# Minibinder substitutions against a bacterial polymerase nucleotidyl transferase domain-containing protein

Target sequence: MSSVLQRRKAQQAELIALGRQFAERAKAALGAVTVWVYGSVARGDFNVWSDVDVLLVAARLPEDPLERFRLLIHLAPPGVEPKGYTEAEFRRFLQQRKAQVLAMLRPRILLVDDLHLEAQLSKAMDARP

Starting binder: QFSEKFLKKFKDIAIEEAKAKFGDDVEILESKKNSIKLKTKKGIVLFIAKDDNQPIFKEGIIQ

Backbone model:
Amino acid sequence: MSSVLQRRKAQQAELIALGRQFAERAKAALGAVTVWVYGSVARGDFNVWSDVDVLLVAARLPEDPLERFRLLIHLAPPGVEPKGYTEAEFRRFLQQRKAQVLAMLRPRILLVDDLHLEAQLSKAMDARP
Amino acid sequence: QFSEKFLKKFKDIAIEEAKAKFGDDVEILESKKNSIKLKTKKGIVLFIAKDDNQPIFKEGIIQ
């Protein structure tokens, strides 16, 4: 493995570690969660300035968009860009096979799966219309 | 679409959280309809309101 590839793998691992820090904070604050990294870090085409895109799913999140925004930003370490859905919202998106959600999570890196959503997501991605 | 009142609250929250995270020395560099860019001790932070039918989320910290 070239020194360039070794440095890129190390950089990706540091970015994933920021995502994992967010996941730990989210689990402490919200209980059972599922968390993925997506976007450029998951694809491997990040640069040194890239934020870490993180999708959080939790049983409960504020329904009010401003309170949800406050919660997510509060939990995020610098450099993490959080997005959050409730379990009910996320399961509905999968049932509807919402193309934006499926495309966003291809590829993805699973950090924690307390809600057991990874298998369901994988089935939704493999299903033919 | 977000109302002007909603977007003002969004920006107020963004400023509050930026201060909590980076210290009270926060300067507004730019405020557009749906976004606010802040200078902090740790760098420049951009907050954007997006219409995902529900949640608003932060997009990126630019250092």
């Amino acid at each position: 493995m070239s020194s360039v590839l070794q440095r890129r793998k190390a950089q990706q691992a540091e970015l994933i570690a920021l995502g994992r820090q967010f996941a730990e904070r989210a689990k402490a604050a919200l209980g059972a969660v599922t968390v993925w990294v997506y976007g450029s870090v998951a694809r491997g085409d990040f640069n040194v300035w890239s934020d870490v895109d993180v999708l959080l799913v939790a049983a409960r999140l504020p329904e009010d968009p401003l309170e949800r925004f406050r919660l997510l930003i509060h939990l995020a370490p610098p450099g993490v860009e959080p997005k959050g859905y409730t379990e009910a919202e996320f399961r509905r998106f999968l049932q509807q096979r919402k193309a934006q959600v499926l495309a966003m999570l291809r590829p993805r890196i699973l950090l924690v799966d307390d809600l057991h959503l990874e298998a369901q997501l994988s089935k939704a991605m493999d299903a033919r219309p | 679409q977000f109302s002007e009142k909603f977007l003002k609250k969004f920006k107020d929250i963004a400023i509050e959280e930026a201060k909590a995270k980076f210290g009270d020395d926060v300067e507004i560099l730019e405020s557009k309809k749906n976004s606010i860019k802040l200078k902090t001790k740790k760098g420049i932070v951009l907050f954007i309101a997006k219409d995902d039918n529900q949640p608003i989320f932060k997009e990126g910290i630019i250092q």

All structures were modelled, and each effect was computed by comparing predicted interfaces rather than measured.

## Glu16 to Asp, Glu17 to Leu, Lys21 to Met

In the binder's first helix, Glu16 formed a salt bridge with target Arg70, Glu17 hydrogen-bonded to target His74, and Lys21 to the backbone of target Ile73 and Ala76. Replacing them together was expected to reduce affinity sharply. Asp16 found no steady partner, while Leu17 touched target Phe69 and Arg70, and Met21 target Ile73. Nonpolar contact apparently could not replace the lost polar bonds.

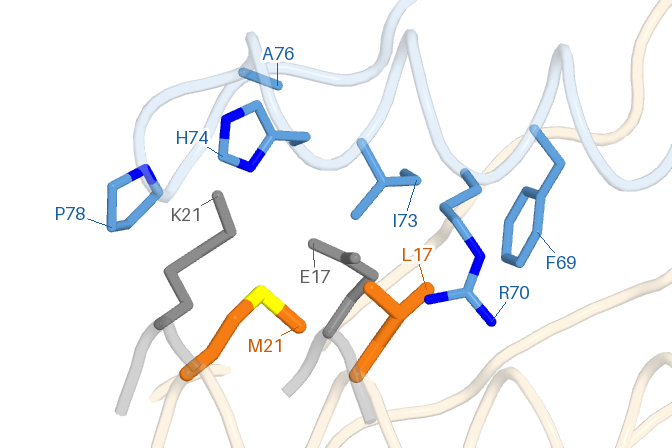
Glu17 to Leu and Lys21 to Met near target Phe69, Arg70, Ile73 and His74, with old side chains gray, new ones orange and target residues blue. In every panel, a dashed line is a polar contact in that particular model; the description keeps to bonds found in a majority of the models.

## Glu59 to Met

Glu59, on the binder's fourth strand, only grazed target Asp51 and Glu81. Methionine was expected to enhance affinity, and this mutant became the parent. Met59 rested against target Pro78, and binder Ile56 reached target Glu81. Removing a negative charge near acidic residues probably helped, as did the added hydrophobic contact.

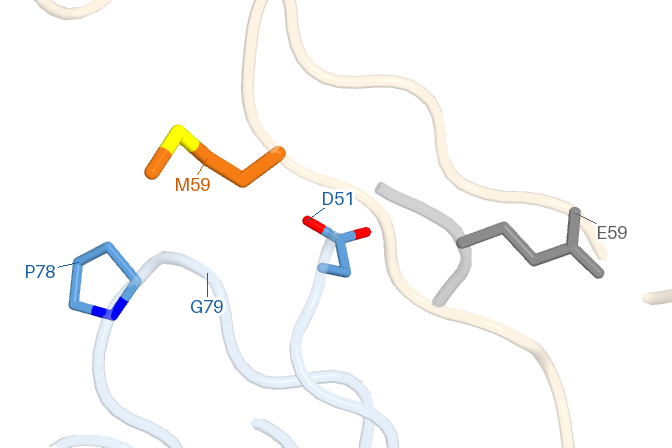
Glu59 to Met near target Asp51, Pro78 and Gly79, with the old binder overlaid on the new pose.

## Pro55 to Phe

Binder loop residue Pro55 lay against target Phe69. With phenylalanine, predicted affinity was essentially unchanged, so the parent stayed. The ring also reached target Pro65 and Leu66, but broader contact alone brought no evident benefit.

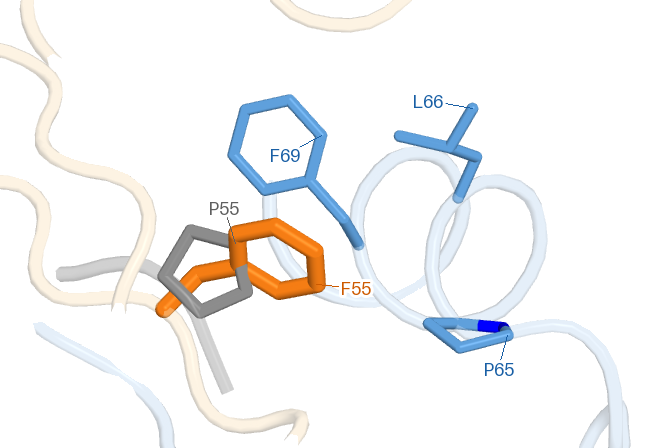
Pro55 to Phe beside target Pro65, Leu66 and Phe69.

## Gln54 to Glu, Pro55 to Phe, Ile61 to Tyr

In the binder's loop, Gln54 hydrogen-bonded to the backbone of target Gly84 and Pro55 touched target Phe69; on the fourth strand, Ile61 brushed target Trp49. The combination was expected to enhance affinity and was carried forward.

Glu54 formed a salt bridge with target Arg92, and Phe55 met target Pro65 and Phe69. Tyr61 lay along target Asp51, Pro78 and Gly79, with a backbone hydrogen bond to Asp51. Since Phe55 alone had been neutral, the gain probably involved the new charge pair, the tyrosine or both.

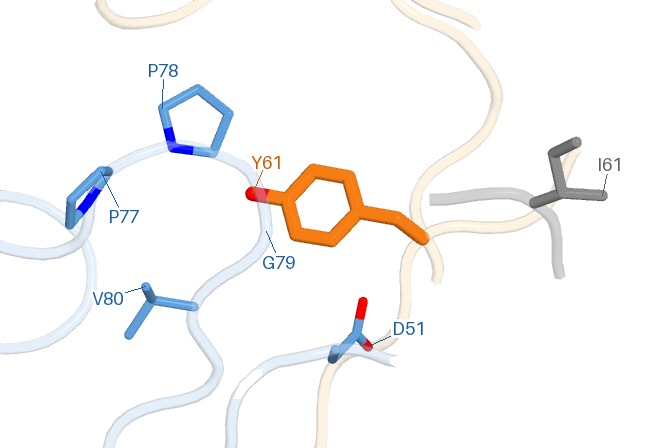
Ile61 to Tyr near target Asp51, Pro78 and Gly79, with the old binder overlaid on the new pose.

## Phe10 to Leu

Phe10, in the binder's first helix, sat against target Leu66 and Phe69. A large drop in affinity was predicted for leucine, and the parent was kept. Leu10 retained both partners, but binder Phe47 lost target Phe69 and Ile73, and binder Phe57 lost target Leu72. The larger ring may have supported the surrounding hydrophobic cluster.

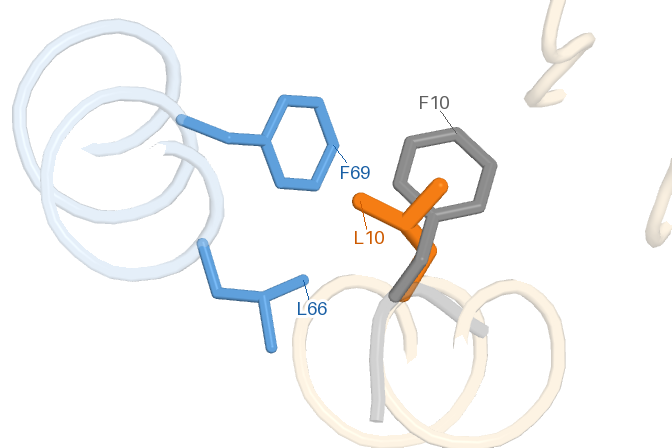
Phe10 to Leu beside target Leu66 and Phe69.

## Asn53 to Glu, Phe57 to Leu

Binder loop residue Asn53 hardly reached target Lys98, whereas Phe57, on the fourth strand, nestled against target Phe69, Leu72 and Ile73. This mutant was expected to reduce affinity and was set aside. Glu53 remained peripheral, Leu57 moved toward target Pro65 and Leu66, and binder Met59 lost its backbone hydrogen bond to target Glu81. The smaller side chain at 57 may have seated the strand less well.

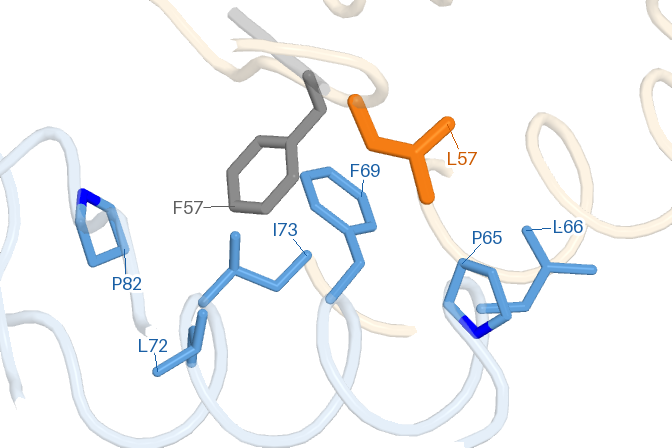
Phe57 to Leu among target Pro65, Leu66, Phe69, Leu72 and Ile73.

## Phe57 to Gln, Met59 to Tyr

On the binder's fourth strand, Phe57 covered target Phe69, Leu72 and Ile73, while Met59 now touched target Ile73 and Glu81, bonding to the latter through the backbone. The pair was expected to reduce affinity greatly. Gln57 kept only Ile73, Tyr59 shifted to target Pro78, and binder Tyr61 lost its backbone bond to target Asp51. A polar amide probably suited the hydrophobic patch poorly, though the tyrosine could have shared responsibility.

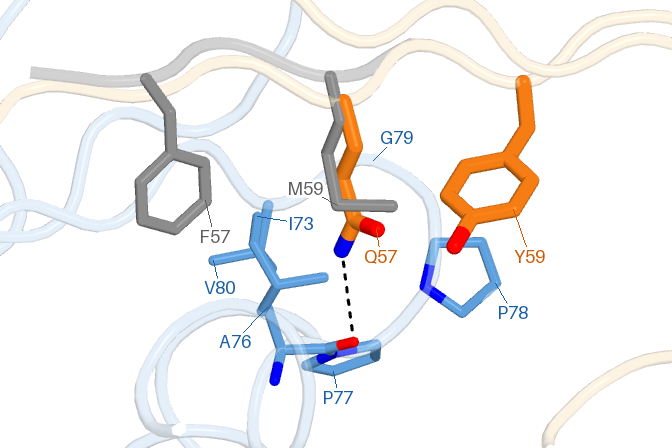
Phe57 to Gln and Met59 to Tyr near target Ile73 and Pro78, with the old binder overlaid on the new pose.

## Ile44 to Thr, Ile56 to Tyr

Ile44, on the binder's third strand, had no steady target contact, and loop residue Ile56 only skimmed target Lys83. Together the substitutions were expected to enhance affinity, giving a new parent. Tyr56 leaned against target Pro65, while Thr44 still made no lasting contact. Aromatic rings often pair well with proline, which made Tyr56 the likelier contributor, although neither substitution was tested alone.

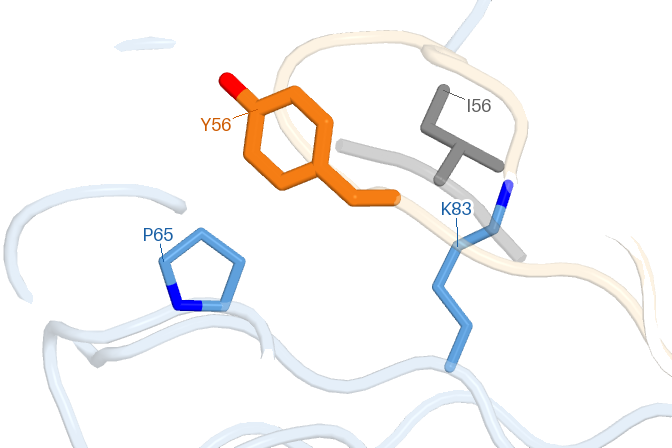
Ile56 to Tyr near target Pro65 and Lys83.

## Lys9 to Leu, Glu16 to Gln, Gln63 to Ile

In the binder's first helix, Lys9 touched target Leu66 and Glu16 paired with target Arg70; terminal Gln63 rested on target Trp49. No appreciable change in affinity was expected from this mutant, and the parent stood. Leu9 and Ile63 kept the same partners, and Gln16 hydrogen-bonded to Arg70. A neutral bond seemed an adequate replacement for the salt bridge, unless opposing effects cancelled.

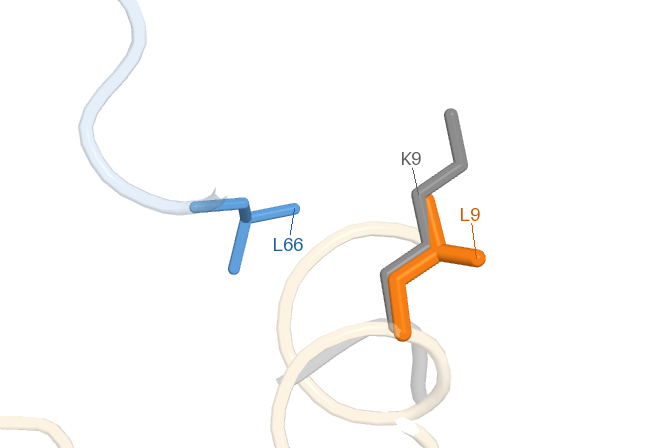
Lys9 to Leu beside target Leu66.

## Met59 to Ile, Tyr61 to Ile

Along the binder's fourth strand, Met59 contacted target Ile73, Glu81 and Pro82, and Tyr61 covered target Asp51, Pro78 and Gly79. Isoleucine at both positions was expected to reduce affinity substantially. Ile59 kept only Ile73 and lost the backbone bond to Glu81. Ile61 held Pro78 and its backbone bond to Asp51, but binder Gln63 left target Trp49. The shorter, branched side chains probably could not span this surface.

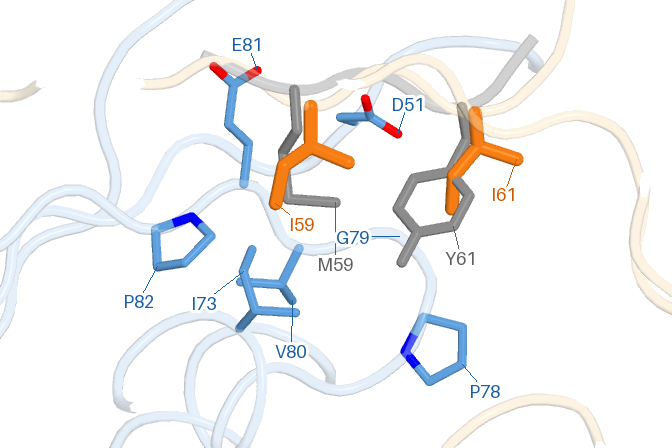
Met59 to Ile and Tyr61 to Ile near target Asp51, Ile73, Pro78 and Glu81.

## Lys21 to Arg

Lys21, in the binder's first helix, hydrogen-bonded to the backbone of target Ile73 and Ala76, touched target Pro78 and sat near the like-charged target Arg25. Predicted affinity fell steeply with arginine. Arg21 added a bond to the backbone of target His74 but lost Pro78, and the salt bridge from binder Asp52 to target Lys83 disappeared. The bulkier group may have displaced the binder, though the local contacts did not explain so large a loss.

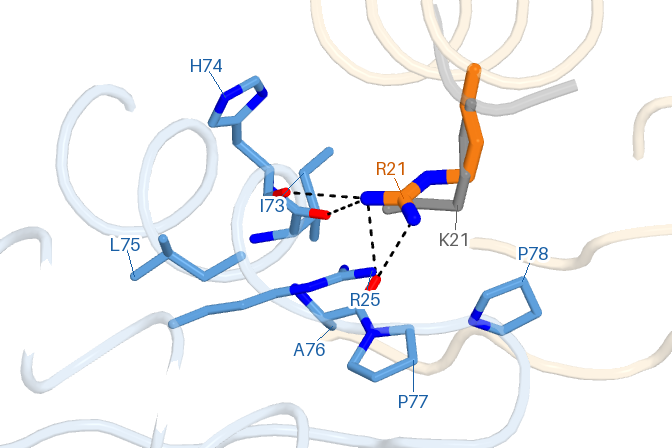
Lys21 to Arg near target Arg25, Ile73, His74, Ala76 and Pro78.

## Ala14 to Met, Glu17 to Gln

In the same binder helix, Ala14 faced target Phe69, and Glu17 lay along target Arg70, Ile73 and His74, hydrogen-bonding to the histidine. A major reduction in affinity was expected for this mutant. Met14 reached Phe69 and Ile73, but binder Phe10 and Ile13 lost Phe69, and Gln17 retained only Ile73. Crowding by methionine, loss of the His74 bond or both were plausible causes.

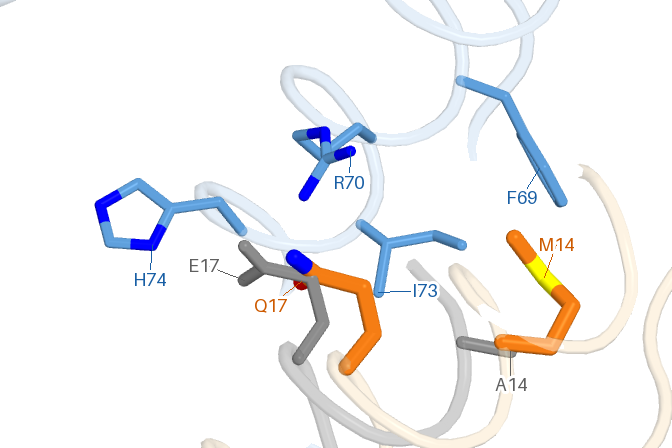
Ala14 to Met and Glu17 to Gln near target Phe69, Arg70, Ile73 and His74.

## Phe6 to Leu, Glu54 to Ser, Phe55 to Gln

Phe6, in the binder's first helix, touched target Pro65 and Leu66. In the loop, Glu54 formed salt bridges with target Arg92 and Lys98, and Phe55 now lay against target Leu72, Lys83, Gly84 and Tyr85. These substitutions were expected to reduce affinity severely. Leu6 lost Pro65, Ser54 lost the salt bridges, and Gln55 lost Leu72 while bonding to the Gly84 backbone. Reduced hydrophobic cover and charge pairing could each have contributed.

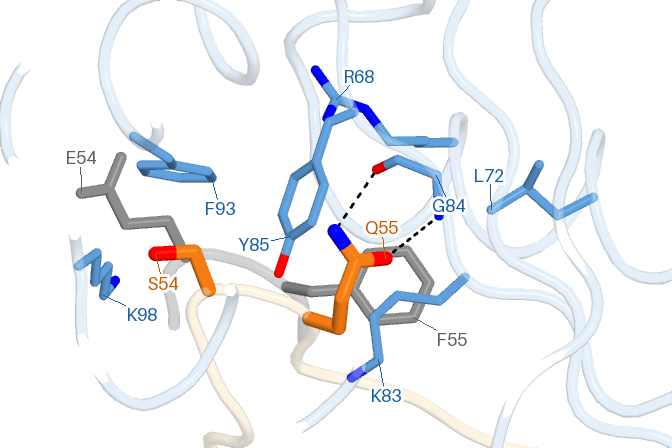
Glu54 to Ser and Phe55 to Gln near target Leu72, Lys83, Gly84, Tyr85 and Lys98.

## Phe6 to Ile, Tyr56 to His

The binder's helical Phe6 and loop Tyr56 both rested on target Pro65, with Phe6 also meeting target Leu66. Much weaker affinity was predicted for this pair. His56 kept Pro65, but Ile6 scarcely reached Leu66, and binder Ile13 and Ala14 lost target Phe69. As with the Leu6 mutant, removing the ring may have loosened the helix's fit, although it was never removed alone.

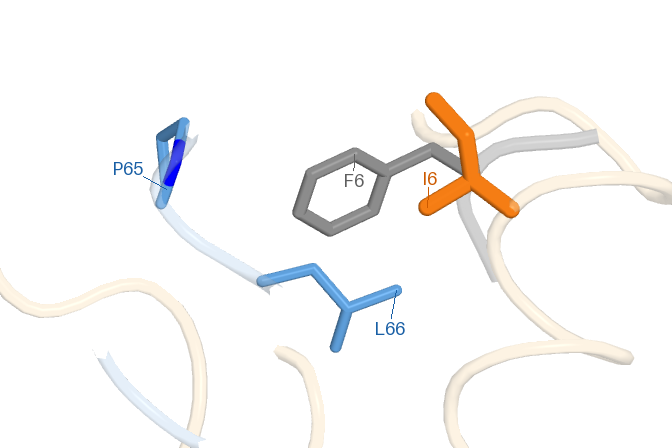
Phe6 to Ile beside target Pro65 and Leu66.

## Phe55 to Val, Tyr61 to Asp

Binder loop residue Phe55 occupied the surface between target Leu72 and Tyr85, while strand residue Tyr61 covered target Asp51, Pro78 and Gly79. The mutant was expected to reduce affinity drastically. The binder shifted its pose, Val55 met target Phe69 instead, and Asp61 had no steady contact. Both aromatic rings were gone, and the new carboxylate may have been repelled by Asp51.

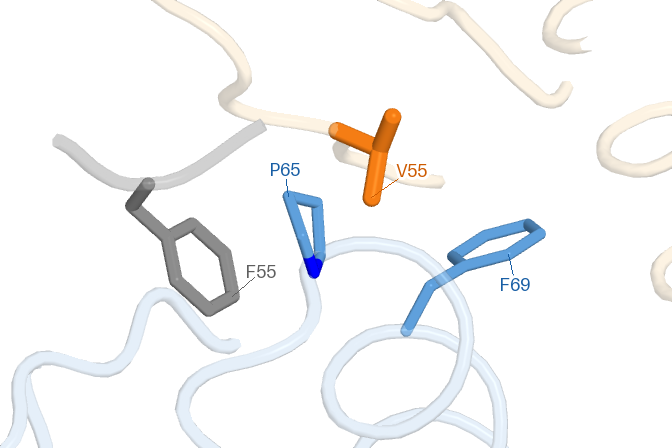
Phe55 to Val near target Pro65 and Phe69, with the old binder overlaid on the new pose.

## Ala14 to Gly, Phe55 to Tyr, Gln63 to Lys

The binder's helical Ala14 touched target Phe69, loop Phe55 lay against target Leu72 and Lys83 through Tyr85, and terminal Gln63 met target Trp49. Expected affinity dropped markedly, leaving the parent in place. Tyr55 kept its partners and added target Arg68, and Lys63 kept Trp49. Gly14 nearly lost Phe69, and binder Phe57 lost target Ile73. These modest changes did not fully explain the result, though glycine may have destabilized the helix.

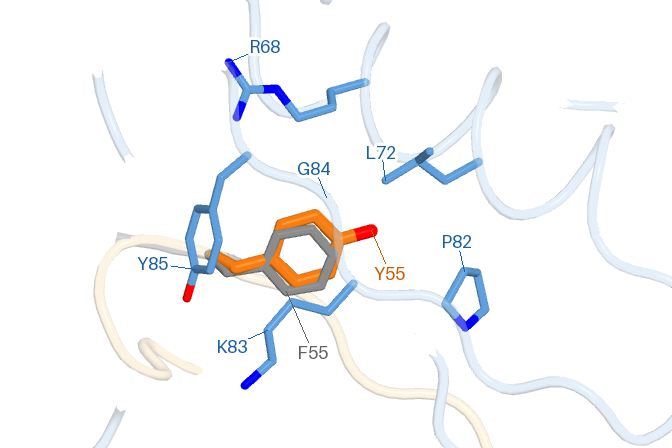
Phe55 to Tyr among target Arg68, Leu72, Lys83, Gly84 and Tyr85.

## The best design

The best design carried Ile44 to Thr, Gln54 to Glu, Pro55 to Phe, Ile56 to Tyr, Glu59 to Met and Ile61 to Tyr. Its interface was confidently modelled, and its predicted affinity was far above that of the starting binder.

Final binder: QFSEKFLKKFKDIAIEEAKAKFGDDVEILESKKNSIKLKTKKGTVLFIAKDDNEFYFKMGYIQ

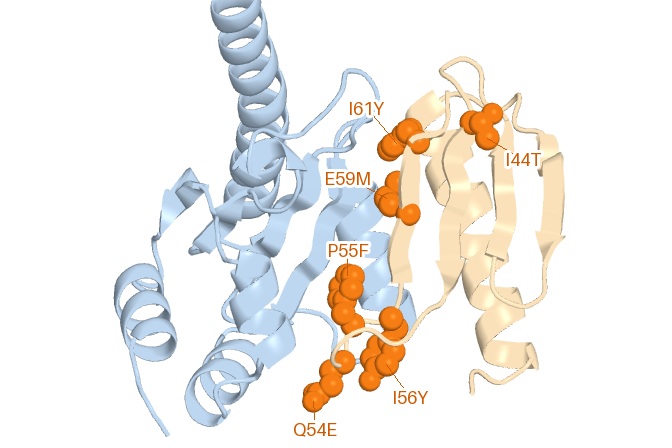
The final complex, with the target pale blue, the binder pale orange and side chains that differ from the start as orange spheres.

## What the predictions favored

The predictions favored hydrophobic cover for target Pro65, Leu66, Phe69, Leu72 and Ile73, supplied by binder phenylalanines at 6, 10, 47, 55 and 57, with Ile13, a small Ala14 and Tyr56. Along the binder's fourth strand, they favored a long, uncharged Met59 and an aromatic Tyr61, with backbone bonds to target Glu81 and Asp51.

Around this core, the preferred binder groups were acids at 52 and 54, facing target Lys83, Arg92 and Lys98; Glu17 for target His74; a hydrogen-bond acceptor at 16 for target Arg70; and lysine at 21 for the backbone of target Ile73 and Ala76. Binder positions 9 and 63 appeared more tolerant.

The models argued against shrinking the interface aromatics, placing acids near target Asp51 and Glu81, replacing binder Ala14, or exchanging binder Lys21 for arginine. Only Leu10 and Arg21 were unfavorable as single substitutions, and only Met59 was favorable alone; the other preferences rested on combined substitutions or modelled contacts.